Biochemist: What is the starting design, and how does it sit?

Structural biologist: It is a nanobody against an HTH domain-containing protein from Nocardia.

Target: MALTETKAKVLGALAESERRLTVRELSELTELSERVADQDAAELERSGLAQGNGRGYRITGAGRALASKPVYREYGR

Starting nanobody: QVQLQESGGGLVQAGGSLRLSCAGSGRFSSIIAMAWFRQAPGKEREFVSSIGRYLGRTVYRDSVKGRFTIARDNAANAVYLQMNSLKPEDTAVYYCAARDLFSGVDYWGQGTQVTVSS

Computed backbone of the complex, before any changes:
């Protein structure tokens, strides 16, 4: 994975959410500044992992696939 | 790269309470959730509860809803399970688990025994 730690936090918050998160919400949840959270979300969008629309960001199908490896499926293998 | 250590198990009377703790160490920057599982003798390991790292969304197995409460302390990389109104059927080894955002590797603790006597 080539994502920075701050981008991993932003993607993690988006992956947990069922709804769009504003930059302010991302900042609060990740404890990153709004500037860093916005920059990271925009970079995730350029990579196809998130989608923004002026009201905030949501994870895409590609982003969810990257983030969706289930913690619990591998314990039985 | 993550290590998990459970504590707080023991012997308790039916109707009683216990609080389990799971302390994490190592790199948690890509951990997205922590969870409790349990395994009774002769049974499959089963999901008990989970909590998301960012929004704190919780999930509970139906049989423990209203009796168990999961909590977290992200600064300490810790998760807790408050178990109230314990029943003999809750007897099991309880395991802490952590889900990594990017890898297919689940992290597990060694487990802590909970025994509920009638």
């Amino acid at each position: 994975m080539a994502l920075t730690e701050t981008k991993a936090k932003v993607l993690g918050a988006l992956a947990e959410s069922e709804r769009r998160l504003t930059v302010r919400e991302l900042s609060e949840l990740t404890e990153l500044s709004e500037r860093v959270a916005d920059q990271d979300a925009a970079e995730l969008e350029r990579s196809g992992l998130a989608q923004g629309n002026g009201r905030g960001y949501r994870i895409t199908g590609a982003g969810r696939a990257l983030a969706s490896k289930p913690v619990y499926r591998e314990y039985g293998r | 790269q993550v290590q998990l250590q459970e504590s707080g198990g023991g012997l308790v009377q039916a109707g009683g309470s216990l609080r389990l703790s799971c302390a994490g160490s190592g790199r948690f920057s890509s951990i997205i959730a922590m969870a409790w599982f349990r395994q009774a003798p002769g049974k499959e390991r089963e999901f008990v509860s989970s909590i998301g790292r960012y929004l704190g969304r919780t999930v509970y197995r139906d049989s423990v809803k209203g009796r168990f409460t999961i909590a977290r302390d992200n600064a300490a990389n810790a998760v807790y399970l408050q178990m109230n109104s314990l029943k003999p059927e809750d007897t099991a080894v309880y395991y802490c688990a952590a889900r990594d955002l990017f890898s297919g590797v689940d992290y597990w603790g060694q487990g802590t025994q909970v025994t509920v006597s009638s």

Numbering is sequential along each chain. All structures and binding outcomes here are computed, not measured. The nanobody's CDR2 backbone hydrogen-bonds to the target's Glu16, while its Tyr54 lies against a target helix at Lys9, Gly12 and Ala13. CDR3 covers the target's Leu3, Ala8 and Val71, and framework residues meet the target's Tyr72 and Tyr75.

Biochemist: What happens with S50A and G52R in CDR2, plus A97I in CDR3?

Structural biologist: Predicted affinity decreases. Position 50 still only grazes the target, and 97 makes no lasting contact. Arg52 reaches the target's Glu16 and Tyr72, but the binder's Gly56 and Arg57 lose their backbone bonds to Glu16. Arginine may crowd the loop, though no change is isolated.

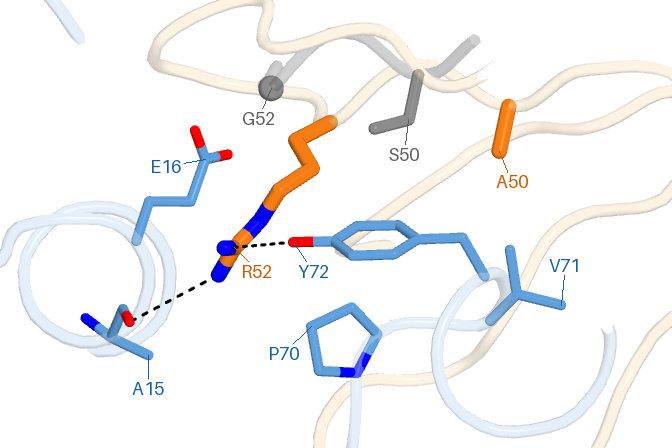
G52R and S50A near the target's Glu16, Val71 and Tyr72, with old side chains gray, new ones orange and target residues blue. The close-ups each come from a single predicted structure, whose polar contacts are dashed; the text counts only contacts that most of the models share.

Biochemist: And L55I, in CDR2?

Structural biologist: It ranks higher and becomes the working design. Like leucine, isoleucine rests against the target's Glu16, Ser17 and Leu29 and bonds to Glu16 through its backbone. The binder's Arg99 trades a hydrogen bond to the target's Lys69 for contact with Tyr72. These contacts don't clearly explain the gain.

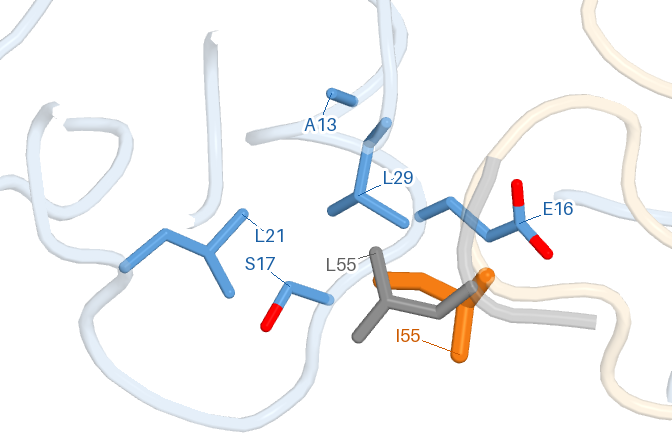
L55I beside the target's Glu16, Ser17 and Leu29.

Biochemist: What does V59W, also in CDR2, do?

Structural biologist: Predicted affinity increases, so Trp59 joins Ile55 in the working design. Valine made no stable contact, whereas tryptophan lies against the target's Glu74, Tyr75 and Gly76. Its broad ring probably buries surface that valine cannot reach, although the pose also shifts and other contacts rearrange.

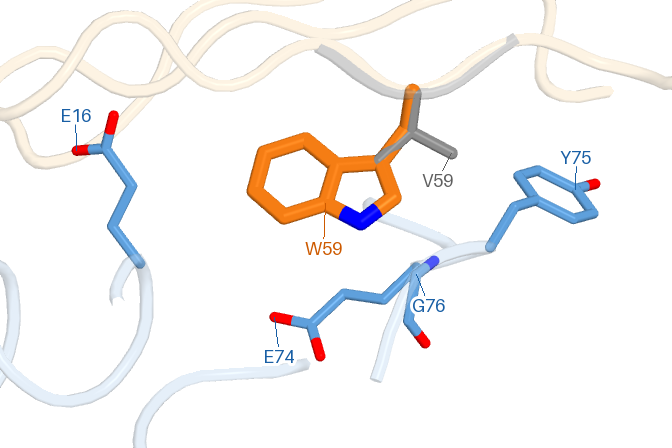
V59W with the target's Glu74, Tyr75 and Gly76, the old binder laid onto the new pose.

Biochemist: How about Y54F together with F102V and D106E in CDR3?

Structural biologist: The combination is computed to be favorable, and all three enter the working design. Phe54 keeps tyrosine's contacts, and Val102 keeps phenylalanine's with the target's Leu3, Thr4 and Glu5. Glu106 settles against the target's Val71, which aspartate only brushed. The binder's Ala33 also gains a backbone bond to the target's Tyr72. No single change can take the credit.

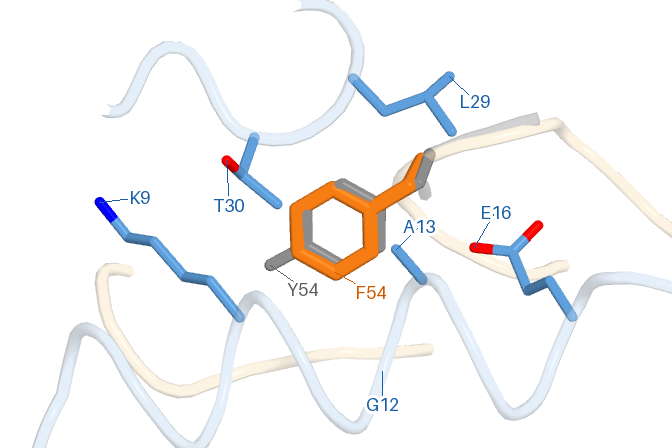
Y54F among the target's Lys9, Gly12, Ala13, Leu29 and Thr30.

Biochemist: What about a larger ring there, F54W?

Structural biologist: It is less likely to bind, by the model. Tryptophan adds a hydrogen bond to the backbone of the target's Lys9 but loses Leu29, and the binder's Val102 leaves the target's Leu3. The bigger ring may fit this patch less well.

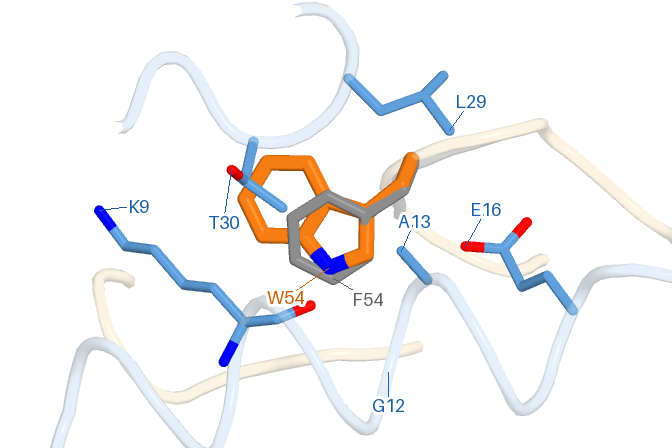
F54W near the target's Lys9, Gly12 and Leu29.

Biochemist: And going back with I55L?

Structural biologist: The ranking is about the same, so Ile55 stays. Both residues touch the target's Glu16, Ser17 and Leu29. Isoleucine's earlier advantage may depend on the surrounding design.

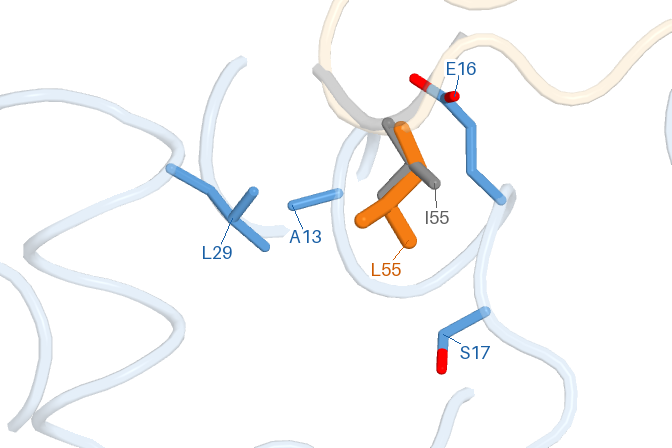
I55L alongside the target's Glu16, Ser17 and Leu29.

Biochemist: What comes of G56I, next door?

Structural biologist: Predicted affinity decreases. The backbone bond to the target's Glu16 survives, but isoleucine adds no packing. The binder's Ile32 loses the target's Ala67, and its Arg99 loses Tyr72. Glycine may allow a loop shape that a branched residue strains.

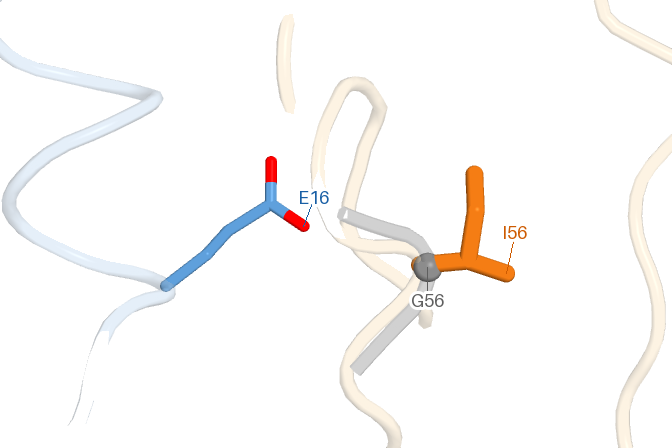
G56I next to the target's Glu16.

Biochemist: Suppose R27K in CDR1 comes with G52R and R57D?

Structural biologist: That design ranks far lower, and the model cannot place it reliably. In the working design, Arg27 and Arg57 form salt bridges with the target's Glu5 and Glu18, respectively. Aspartate could repel Glu18, and Arg52 could crowd the loop, but the effects cannot be separated.

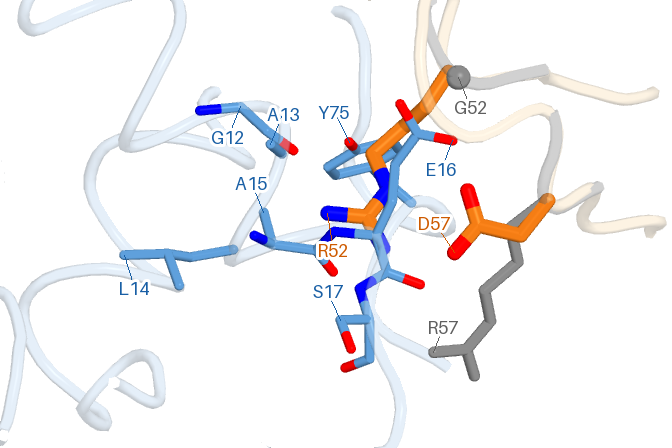
R57D and G52R near the target's Glu16, Ser17 and Tyr75, the variant laid onto the earlier pose.

Biochemist: How does L101Y, in CDR3, fare?

Structural biologist: It is computed to be unfavorable. Leucine nestles against the target's Leu3 and Ala8. Tyrosine hydrogen-bonds to the target backbone at Leu3, Ala67 and Lys69, but the binder's Arg99 loses its bonds to the target's Leu66 and Tyr72, and Trp59 loses its packing against Tyr75. The new bonds apparently don't repay that disruption.

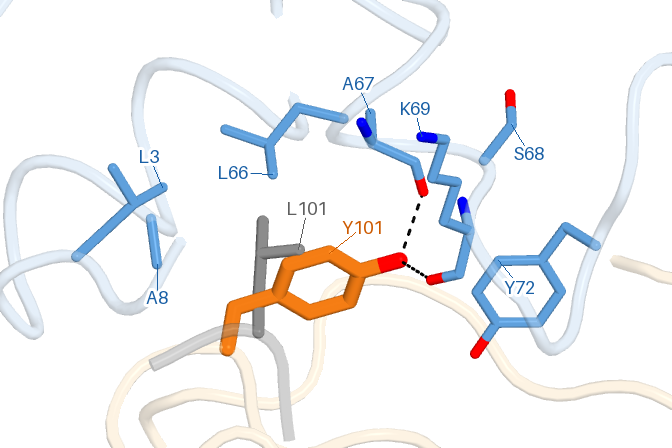
L101Y among the target's Leu3, Ala8, Ala67 and Tyr72.

Biochemist: And removing a charge with E106L?

Structural biologist: Predicted affinity is essentially unchanged, and Glu106 remains. Leucine touches the target's Pro70 instead of Val71, with gains and losses elsewhere. The charge seems dispensable.

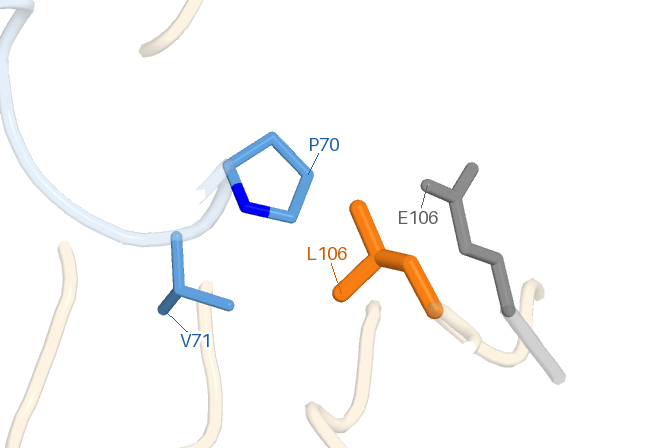
E106L by the target's Pro70 and Val71.

Biochemist: What about adding one with F54R?

Structural biologist: It is much less likely to bind, by the model, and no trustworthy pose emerges. Phenylalanine covered the target's Gly12, Ala13 and Leu29. Arginine would plausibly put a charge on that nonpolar patch, close to the target's positive Lys9.

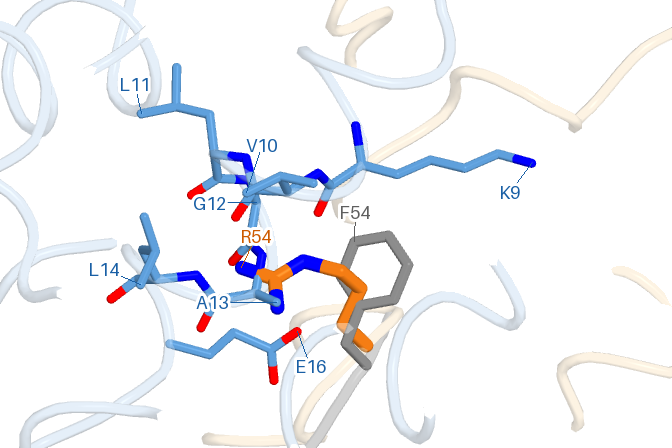
F54R near the target's Lys9, Gly12 and Ala13, the variant laid onto the earlier pose.

Biochemist: Does I31V, in CDR1, matter?

Structural biologist: It ranks about level and isn't kept. Isoleucine only skims the target's Tyr72 and valine makes no lasting contact, so there seems little to lose.

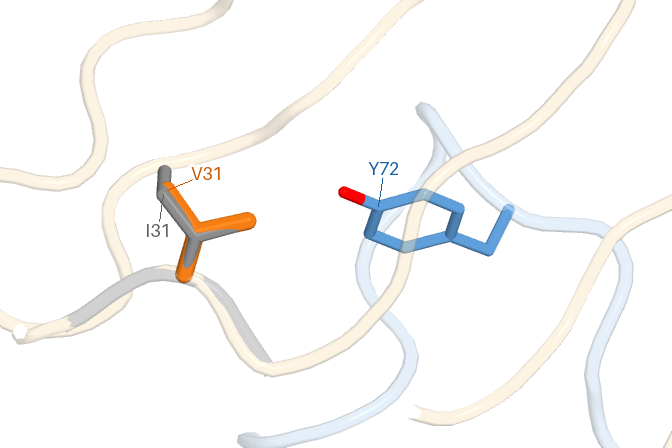
I31V with the target's Tyr72.

Biochemist: And A98V, in CDR3?

Structural biologist: It is computed to be roughly neutral, so Ala98 stays. Either side chain only brushes the target's Val71 and Tyr72.

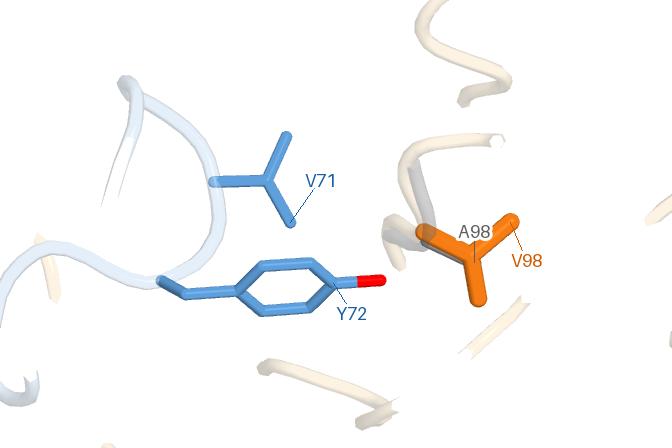
A98V near the target's Val71 and Tyr72.

Biochemist: What does R57G do?

Structural biologist: Predicted affinity decreases. Glycine keeps the backbone bond to the target's Glu16 but gives up arginine's packing against Glu16 and Glu18, along with the Glu18 salt bridge. That suggests the long, positive side chain contributes at this acidic spot.

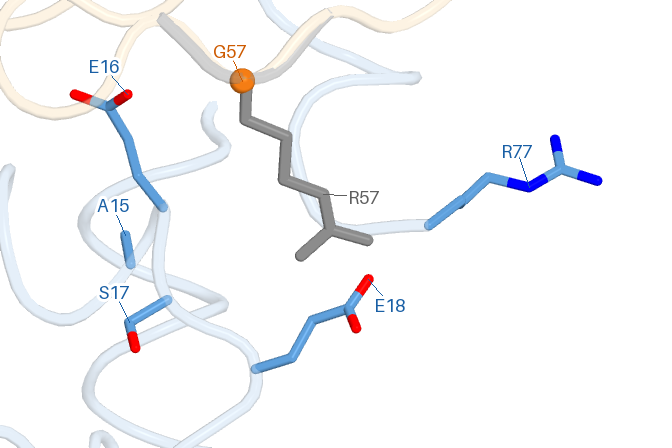
R57G beside the target's Glu16 and Glu18.

Biochemist: How do F54Y, A98I and R99W do together?

Structural biologist: The design ranks lower. Tyr54 retains phenylalanine's contacts, and Ile98 remains marginal. Trp99 rests on the target's Pro70 and Val71 but lacks arginine's hydrogen bonds to Leu66 and Tyr72. That loss is a plausible cause, though it isn't isolated.

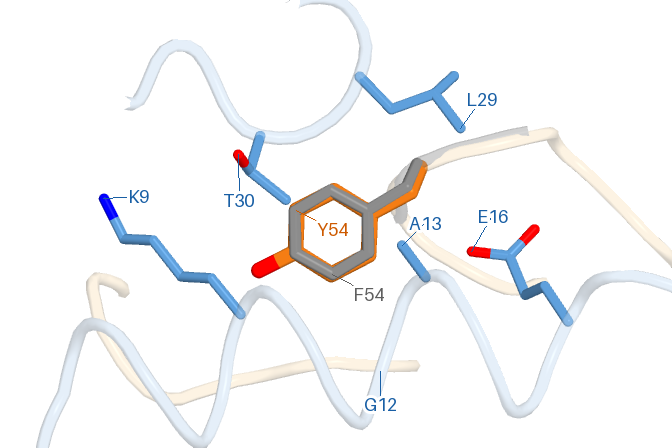
F54Y against the target's Lys9, Gly12, Ala13 and Leu29.

Biochemist: And G52Q on its own?

Structural biologist: Predicted affinity decreases sharply. Glycine hardly touched the target, whereas glutamine bonds to the backbone of the target's Glu16 and reaches Val71. The pose shifts, and CDR1 loses Ser29's hydrogen bond to the target's Glu5 and Ile32's packing against Gly12 and Ala67. There seems to be little room here, which also fits both Arg52 designs.

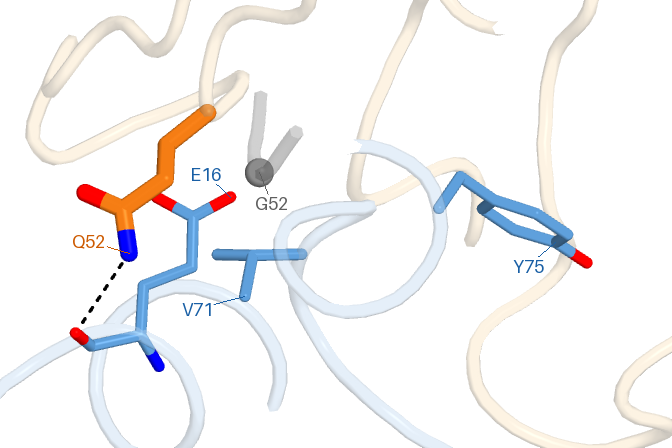
G52Q with the target's Glu16, Val71 and Tyr75.

Biochemist: Which design comes out best overall?

Structural biologist: The one carrying Y54F, L55I, V59W, F102V and D106E. It ranks far higher than the start, and its interface is predicted with confidence.

Final nanobody: QVQLQESGGGLVQAGGSLRLSCAGSGRFSSIIAMAWFRQAPGKEREFVSSIGRFIGRTWYRDSVKGRFTIARDNAANAVYLQMNSLKPEDTAVYYCAARDLVSGVEYWGQGTQVTVSS

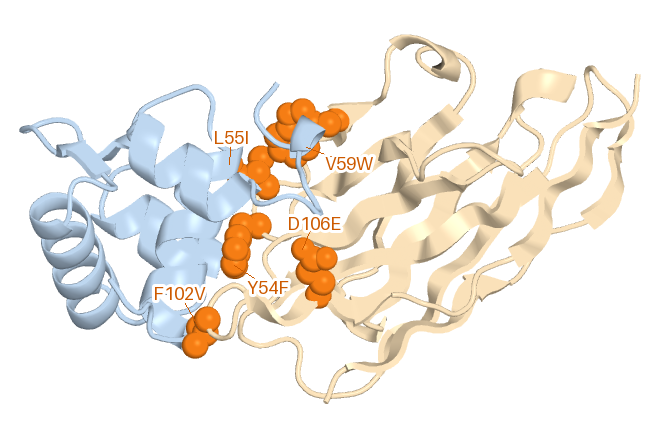
The final complex, target pale blue and binder pale orange, with side chains that differ from the start as orange spheres.

Biochemist: So what does this target want from a binder?

Structural biologist: The predictions favor a CDR2 whose backbone, from 53 to 57, grips the target's Glu16, with glycine kept at 52 and 56. They favor phenylalanine at 54 over the target's Gly12 and Ala13, though tyrosine makes the same contacts, and isoleucine or leucine at 55 against the target's Leu29. Arginine suits 57, opposite the target's Glu18, and tryptophan suits 59, against the target's Glu74 to Gly76.

In CDR3, they favor keeping Arg99 bonded to the target's Leu66 and Tyr72, and Leu101 against the target's Leu3 and Ala8. Binder positions 31, 98 and 106 tolerate the single changes tried. The predictions argue against bulk at 52 or 56, tryptophan and especially arginine at 54, glycine at 57, and tyrosine at 101. New hydrogen bonds are not expected to help when they cost established contacts.